# Mutating a nanobody against a bacterial carrier domain-containing protein

The target is a bacterial carrier domain-containing protein.

Target sequence: MELTKKLALLEETLDTDEGALNPETVLDDMESWDSLAMLSLIAMLDEEFGKTISGKELKSLKTVADILGYME

Starting nanobody, numbered sequentially rather than by an antibody scheme: QVQLQESGGGLVQPGGSLRLSCAASGSILSKYLVGWYRQVPGKERELVATIYGETITYFADSARGRFTISRGNAKNTVYLQMNNLKPEDTAVYYCWSRSYRRRSASTWGQGTQVTVSS

Folding the sequences together gives this model.
């Protein structure tokens, strides 16, 4: 999946504006980075990529690039 | 397209327990985030608990350790087990659901009153 498509899927999952995310975006700086966003991310990674991420792993992520590493 | 119906609310003494149920129309609960918010009059709704799949859960700090969330056998019902209830748990409890994919596509139940009073 191309980077632009991964970013669009993340924007939909995290409920951000189109074009709001790039690989350098810091998750903790996002107003929308809350517990619901984290569960939405877990659901997306499972459904779209077959990846399982623990809550501990999720909390260790710092940037959008960290999430992109799971979207393979 | 999903419709949600809560049940199980009521009056309970402090220290008591209640089990709320949320029944969903359709076959979609296993693919959706499902959970509970509560609202005290004059305040914003606050997240209580959420479940995805069968085992992936989140709880607000106020609920952690006292509440559990689970699915029913048919996967179209979600339960909130509330133990050791306190007067500050008094609120209208709403079931809600959404797809991870759809912005602003949350579905809400009508709410069920929980009252904890001596």
């Amino acid at each position: 999946m191309e980077l632009t498509k991964k970013l669009a899927l993340l924007e939909e999952t995290l409920d951000t504006d189109e074009g709001a995310l790039n690989p350098e975006t810091v998750l903790d700086d996002m107003e929308s980075w809350d517990s619901l966003a984290m569960l939405s991310l877990i659901a997306m990674l499972d459904e779209e990529f077959g990846k399982t991420i623990s809550g501990k792993e999720l909390k260790s992520l710092k940037t959008v690039a960290d999430i992109l590493g799971y979207m393979e | 397209q999903v419709q949600l119906q809560e049940s199980g609310g009521g009056l309970v003494q402090p220290g008591g327990s209640l089990r709320l149920s949320c029944a969903a129309s359709g076959s979609i609960l296993s693919k959706y985030l499902v959970g509970w918010y509560r609202q005290v009059p004059g305040k914003e709704r606050e997240l209580v608990a959420t479940i995805y799949g069968e085992t992936i859960t989140y709880f607000a700090d106020s609920a952690r350790g006292r509440f559990t969330i689970s699915r029913g056998n048919a996967k179209n019902t979600v339960y909130l087990q509330m133990n050791n209830l306190k007067p500050e748990d008094t609120a209208v409890y709403y079931c809600w659901s959404r797809s991870y994919r759809r912005r602003s596509a949350s579905t809400w139940g009508q709410g069920t009153q929980v009252t904890v009073s001596s």

Every structure and binding effect described here is predicted by computation, not measured.

## Ile56→Leu

The binding outlook for Ile56→Leu is likely neutral. Ile56, in the binder's CDR2 loop, packs against target Ile42. Leucine keeps that contact and also reaches target Asp46. The two similarly sized hydrophobic side chains seem interchangeable here, and the starting nanobody remains the working design.

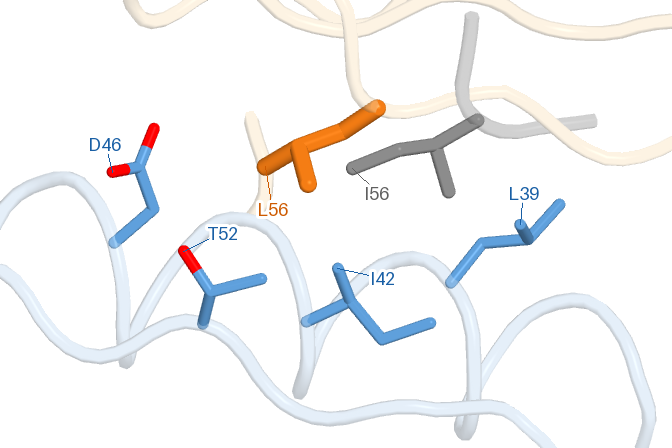
Ile56→Leu near target Ile42 and Asp46, with the old side chain gray, the new one orange and target residues blue. Throughout, dashed lines are the polar contacts of just the one model drawn; some don't hold up in repeat predictions, and the text doesn't count them.

## Arg98→His

Arg98→His likely makes the binder neither tighter nor looser than the working design. Arg98, in CDR3, hydrogen-bonds to target Ser40, whereas the shorter histidine only grazes target Leu36 and Ser40. The hydrogen bond apparently contributes little. Arg98 stays.

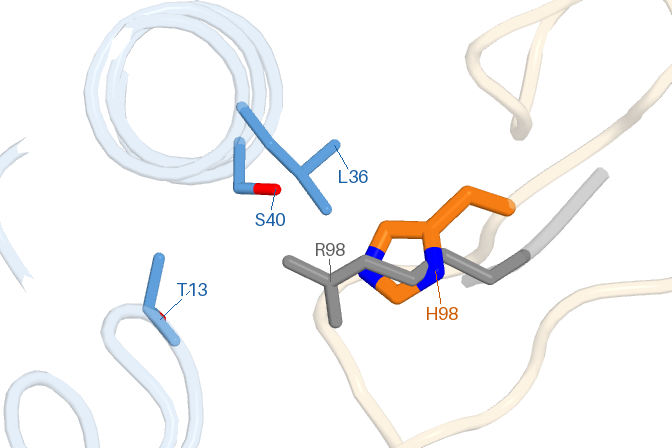
Arg98→His near target Leu36 and Ser40.

## Tyr100→Phe

Swapped into the working design, Tyr100→Phe is predicted to leave binding unaltered. Tyr100 of CDR3 lies against target Ser40, Ala43, Met44, Glu47 and Glu48, and hydrogen-bonds to Glu48. Phenylalanine loses that bond, keeps the packing and adds target Thr13, suggesting that the hydroxyl is dispensable. Tyrosine is retained.

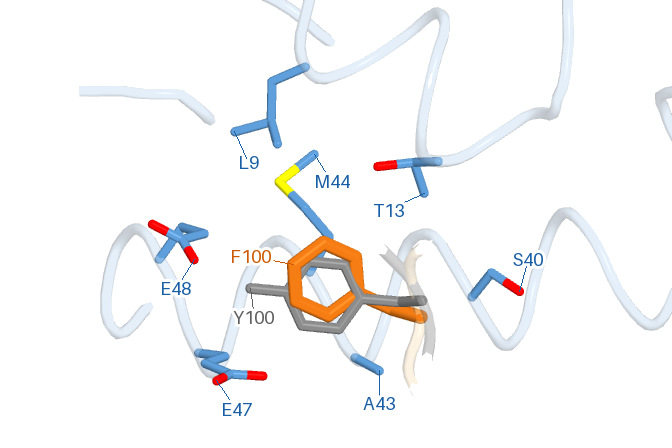
Tyr100→Phe with target Thr13, Met44 and Glu48.

## Arg98→Ala

Against the target, the Arg98→Ala design is expected to perform on par with the working design. Alanine gives up the hydrogen bond to target Ser40 and makes no lasting contact. Even removing most of this side chain seems to cost nothing, but without a gain the mutation is set aside.

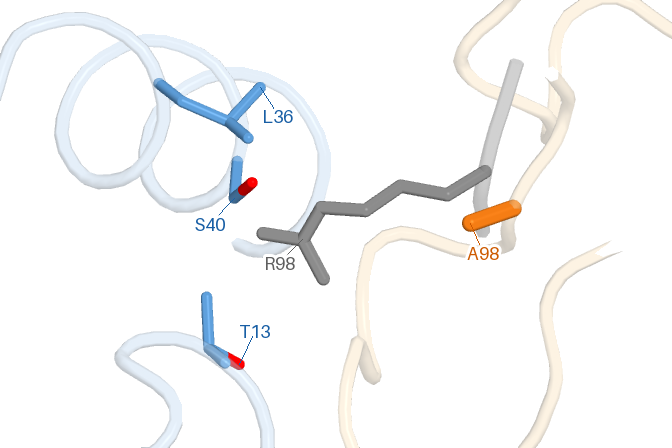
Arg98→Ala beside target Thr13, Leu36 and Ser40.

## Arg98→Ser

Arg98→Ser appears to have no effect on predicted binding. Serine neither keeps the bond to target Ser40 nor finds another stable partner, although binder Arg103 now rests on target Leu36. Position 98 looks tolerant, and the working design is unchanged.

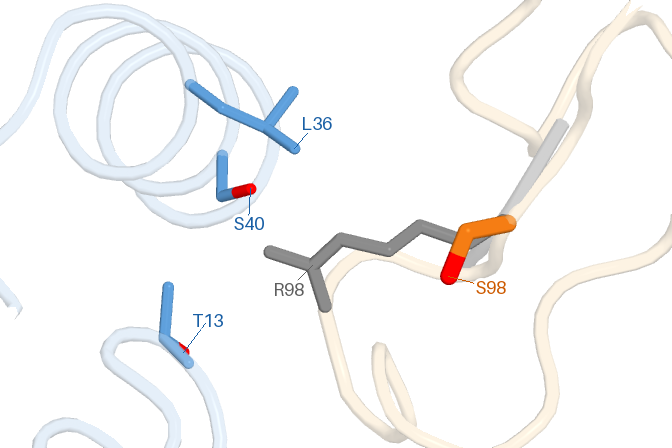
Arg98→Ser with target Leu36 and Ser40.

## Arg103→Tyr

The Arg103→Tyr design's predicted engagement with the target remains steady. Arg103, in CDR3, hydrogen-bonds to the backbone of target Thr16, while tyrosine instead packs against target Glu12. One contact may simply offset the other, and arginine stays.

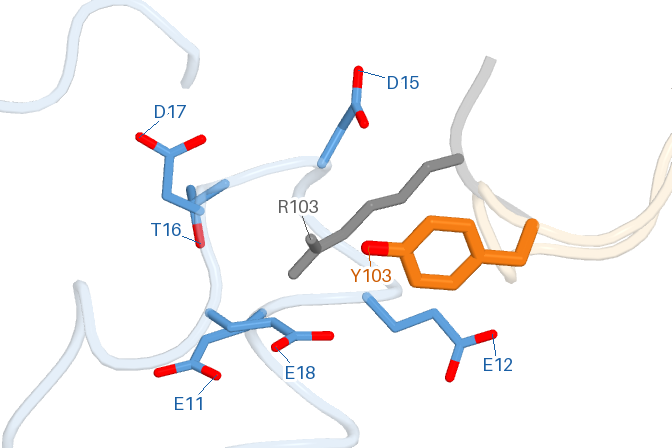
Arg103→Tyr near target Glu12 and Thr16.

## Arg103→Pro

For Arg103→Pro, the binding outlook is likely neutral. Proline trades the bond to the target's Thr16 backbone for contact with target Asp15, and binder Arg101 stops packing against target Glu12. The Thr16 bond again seems unnecessary. The mutation is not carried forward.

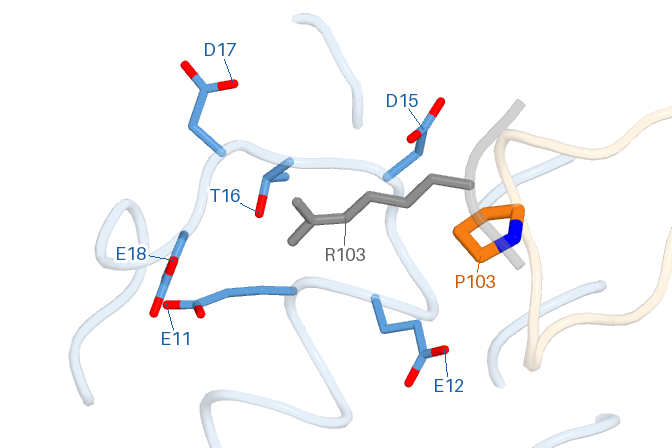
Arg103→Pro near target Asp15 and Thr16.

## Arg102→Ser

Arg102→Ser is predicted to make a tighter binder than the working design. Arg102, in CDR3, only brushes target Glu12. With serine, the two residues form a backbone-to-backbone hydrogen bond. Serine also bonds to the backbone at target Glu12 and Asp15 and packs against Asp15, while binder Tyr100 gains target Leu9.

A small polar residue probably lets the loop approach closely enough to use the target's main chain. Ser102 enters the working design.

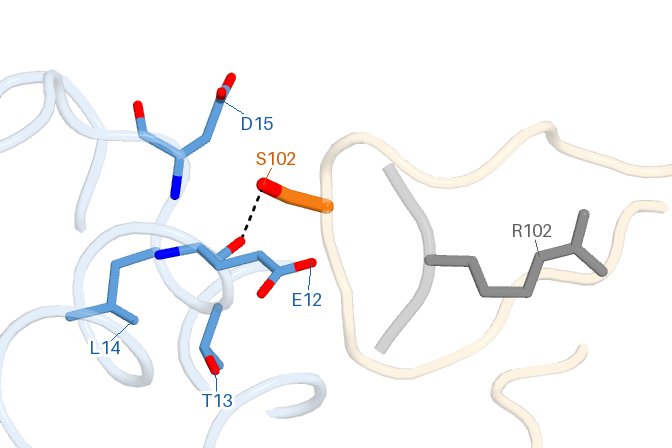
Arg102→Ser near target Glu12 and Asp15, with the old binder laid onto the new pose.

## Arg101→Ser

Introduced into the working design, Arg101→Ser boosts predicted binding. This CDR3 arginine packs against target Glu12 and forms salt bridges with target Glu12 and Glu48. Serine loses both bridges but still touches Glu12 and hydrogen-bonds to it. Binder Ser102 moves its bond with target Asp15 from backbone to side chain, and binder Arg103 settles against target Glu12.

Salt bridges carry costs in shedding water and immobilizing long side chains, which may explain why a short hydrogen bond serves better. Ser101 is carried forward.

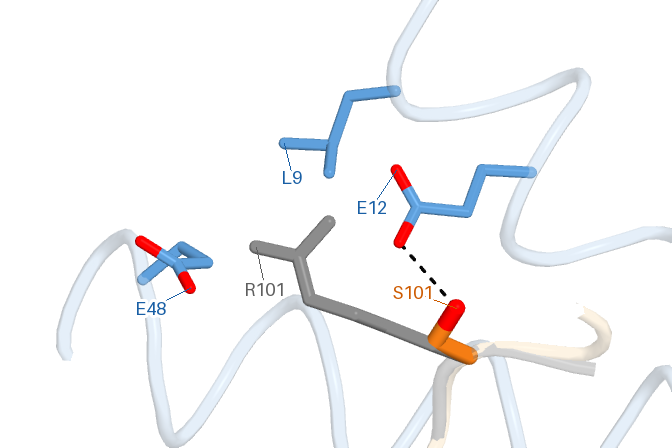
Arg101→Ser with target Leu9, Glu12 and Glu48.

## Tyr52→Val

The Tyr52→Val design is predicted to perform worse against the target than the working design. In CDR2, Tyr52 packs against target Ala43 and Asp46 and hydrogen-bonds to Asp46. Valine touches target Leu39 and Ala43 but loses Asp46 altogether. Tyrosine's reach and polar tip probably both help, so it stays.

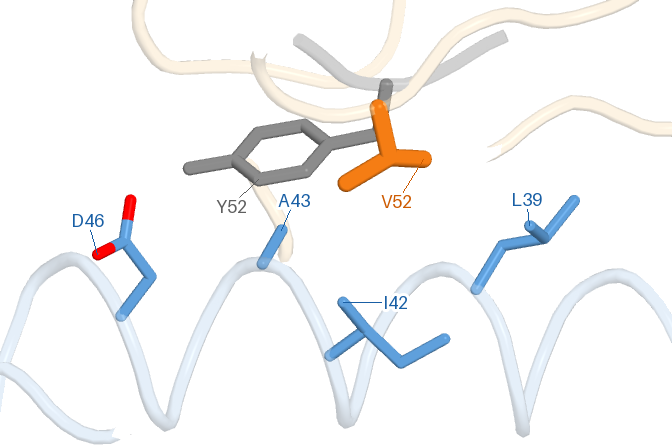
Tyr52→Val near target Leu39, Ala43 and Asp46.

## Tyr100→Thr

Tyr100→Thr appears to impair predicted binding severely. Tyr100 now spans target Leu9 and Thr13 on one helix and Ser40, Ala43, Met44, Glu47 and Glu48 on another. With threonine, the binder cannot be placed reliably, so its contacts are unknown. A small branched side chain presumably cannot cover this surface, and the mutation is rejected.

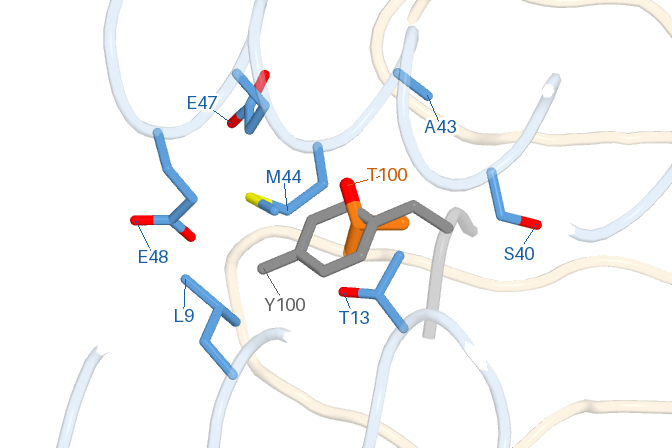
Tyr100→Thr with target Leu9, Met44 and Glu48.

## Tyr100→Trp

With Tyr100→Trp, modelled engagement with the target holds steady. Tryptophan keeps all of tyrosine's packing partners and adds target Glu12, but loses the hydrogen bond to target Glu48. Binder Ile56 also picks up target Leu39. The site seems to accept a larger ring without rewarding it, so Tyr100 remains.

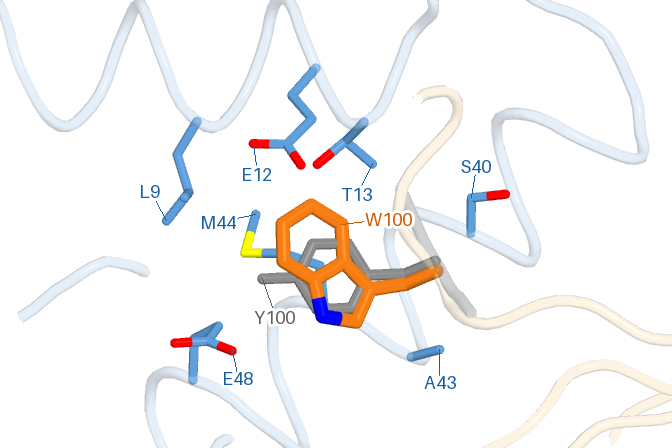
Tyr100→Trp with target Glu12, Met44 and Glu48.

## Ser102→Arg

The binding outlook for Ser102→Arg is likely negative. The restored arginine packs against target Glu12 and Asp15 and forms a salt bridge with Asp15, but the hydrogen bonds to the Glu12 backbone disappear. Close main-chain pairing seems worth more here than matching charges. Ser102 is kept.

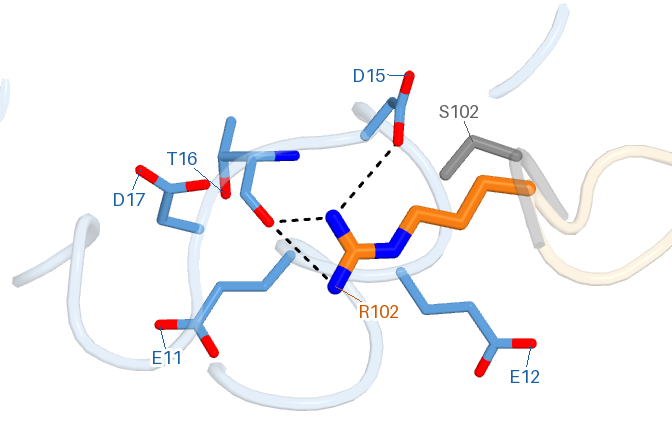
Ser102→Arg beside target Glu12 and Asp15.

## Tyr100→Ser

Tyr100→Ser is predicted to make a far looser binder than the working design. Tyrosine's broad contact around target Met44 gives way to a complex with no dependable arrangement. Serine and threonine both offer a hydroxyl without a ring, whereas phenylalanine and tryptophan offer the reverse, so the ring is probably what matters. Tyr100 stays.

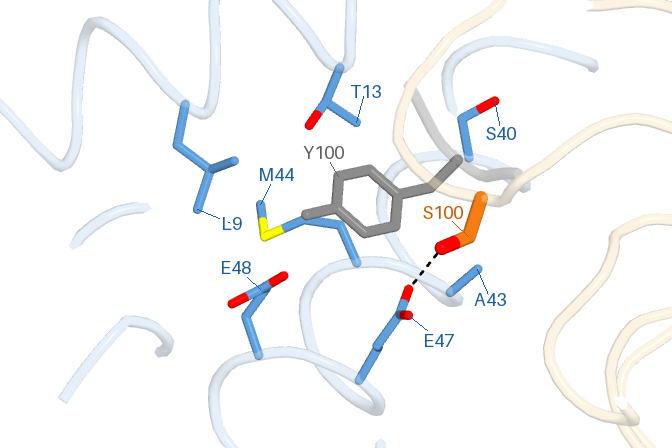
Tyr100→Ser with target Thr13, Met44 and Glu48.

## Thr50→Tyr

Placed in the working design, Thr50→Tyr boosts computed binding. Thr50, in CDR2, touches only target Leu39, while tyrosine lies against both Leu36 and Leu39. Binder Tyr52 gains contact with target Leu39 as binder Tyr58 loses it. The broad ring plausibly buries more of these hydrophobic helix residues. Tyr50 joins the working design.

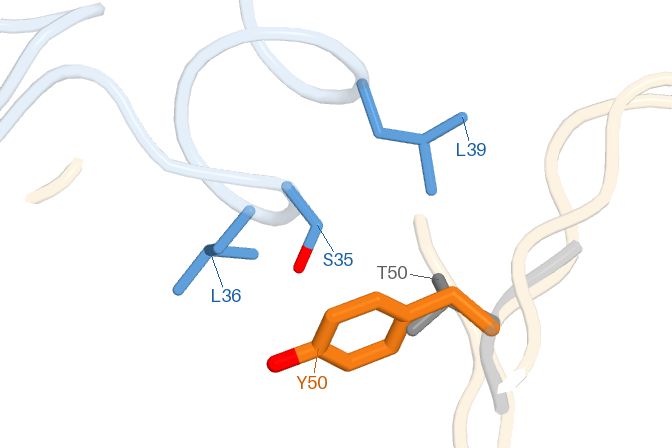
Thr50→Tyr near target Ser35, Leu36 and Leu39.

## Ile56→Arg

Against the target, the Ile56→Arg design is expected to perform far worse than the working design. Arginine abandons target Ile42 for a salt bridge with target Asp46 and a hydrogen bond to target Thr52, and the binder shifts. Binder Leu47 and Trp96 meet target Leu39, and binder Trp108 meets target Leu36. Meanwhile, binder Tyr50, Tyr52 and Tyr58 lose target Leu36, Leu39 and Ser35, respectively.

The new contacts apparently cannot make up for the disrupted CDR2 packing. Ile56 is retained.

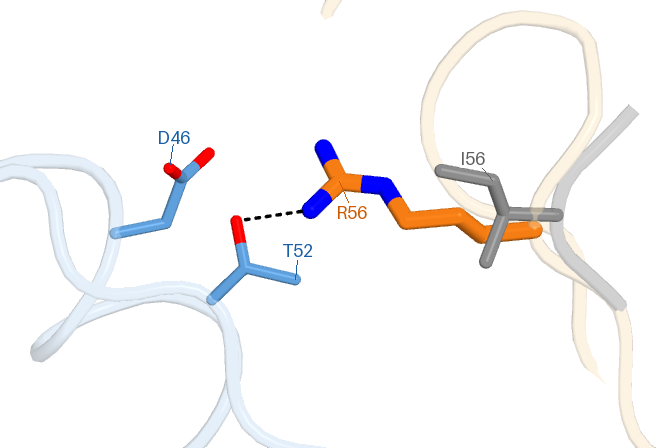
Ile56→Arg near target Asp46 and Thr52, with the old binder laid onto the new pose.

## Tyr100→Trp alongside Tyr50

With Tyr50 present, Tyr100→Trp appears to have no effect on predicted binding. Tryptophan again covers tyrosine's packing partners, adds target Glu12 and forfeits the bond to target Glu48. The exchange still seems even, and the working design keeps tyrosine.

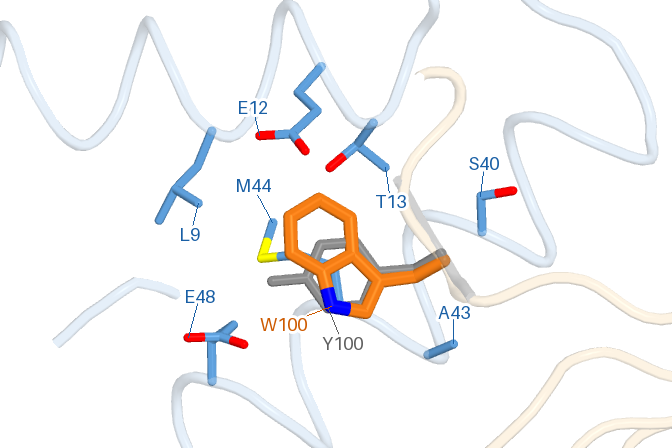
Tyr100→Trp with target Leu9, Glu12 and Met44.

## Arg103→Tyr alongside Tyr50, Ser101 and Ser102

With Arg103→Tyr, predicted engagement with the target fades sharply. Arg103 now rests against target Glu12, and the tyrosine design yields no trustworthy pose, so contacts cannot explain the loss. The same mutation is neutral in the starting nanobody. The altered neighboring residues may leave less freedom, but no design isolates the cause. Arg103 stays.

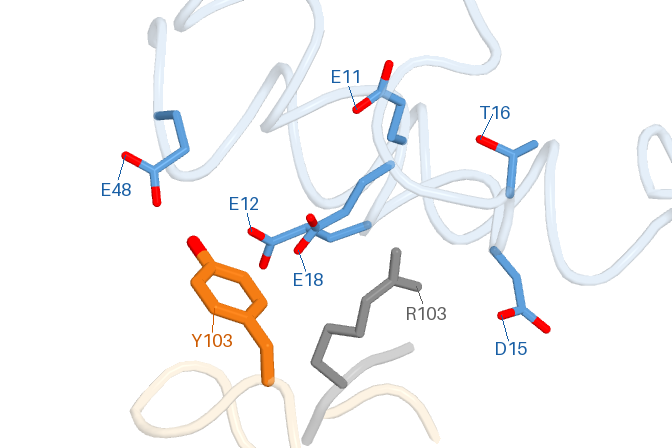
Arg103→Tyr near target Glu12 and Asp15, with the variant laid onto the earlier design's pose.

## The final design

The best design combines Thr50→Tyr, Arg101→Ser and Arg102→Ser. It is predicted to bind far better than the starting nanobody, with moderate confidence in its modelled interface.

Final sequence: QVQLQESGGGLVQPGGSLRLSCAASGSILSKYLVGWYRQVPGKERELVAYIYGETITYFADSARGRFTISRGNAKNTVYLQMNNLKPEDTAVYYCWSRSYSSRSASTWGQGTQVTVSS

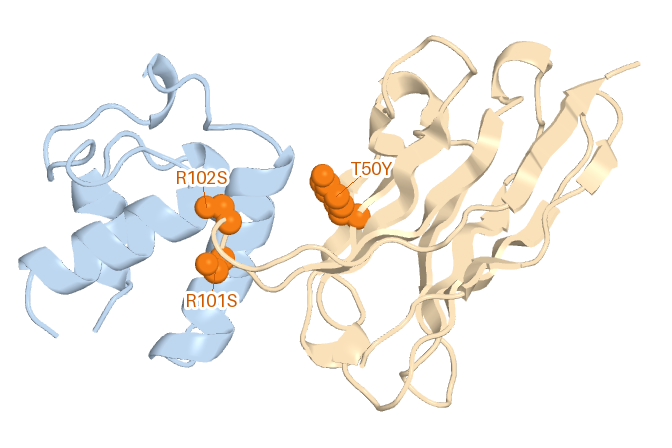
The final complex, with the target pale blue, the binder pale orange and the mutated side chains as orange spheres.

## What this target wants from a binder

The predictions favor an aromatic ring at binder position 100, spanning the target helices that carry Leu9 and Met44. Tyrosine, phenylalanine and tryptophan serve similarly where tested. In CDR2, they favor tyrosine at 50 over target Leu36 and Leu39, tyrosine at 52 reaching target Asp46, and isoleucine or leucine at 56 against target Ile42.

Although the target is acidic, they prefer serine to arginine at binder positions 101 and 102, where the pair hydrogen-bonds to target Glu12 and Asp15. Binder position 98 tolerates every replacement tried in the starting nanobody, while 103 is safest left as arginine in the final design.

The predictions argue against small polar residues at binder position 100, valine at 52 and arginine at 56, and more broadly against trading hydrophobic packing or backbone hydrogen bonds for a salt bridge.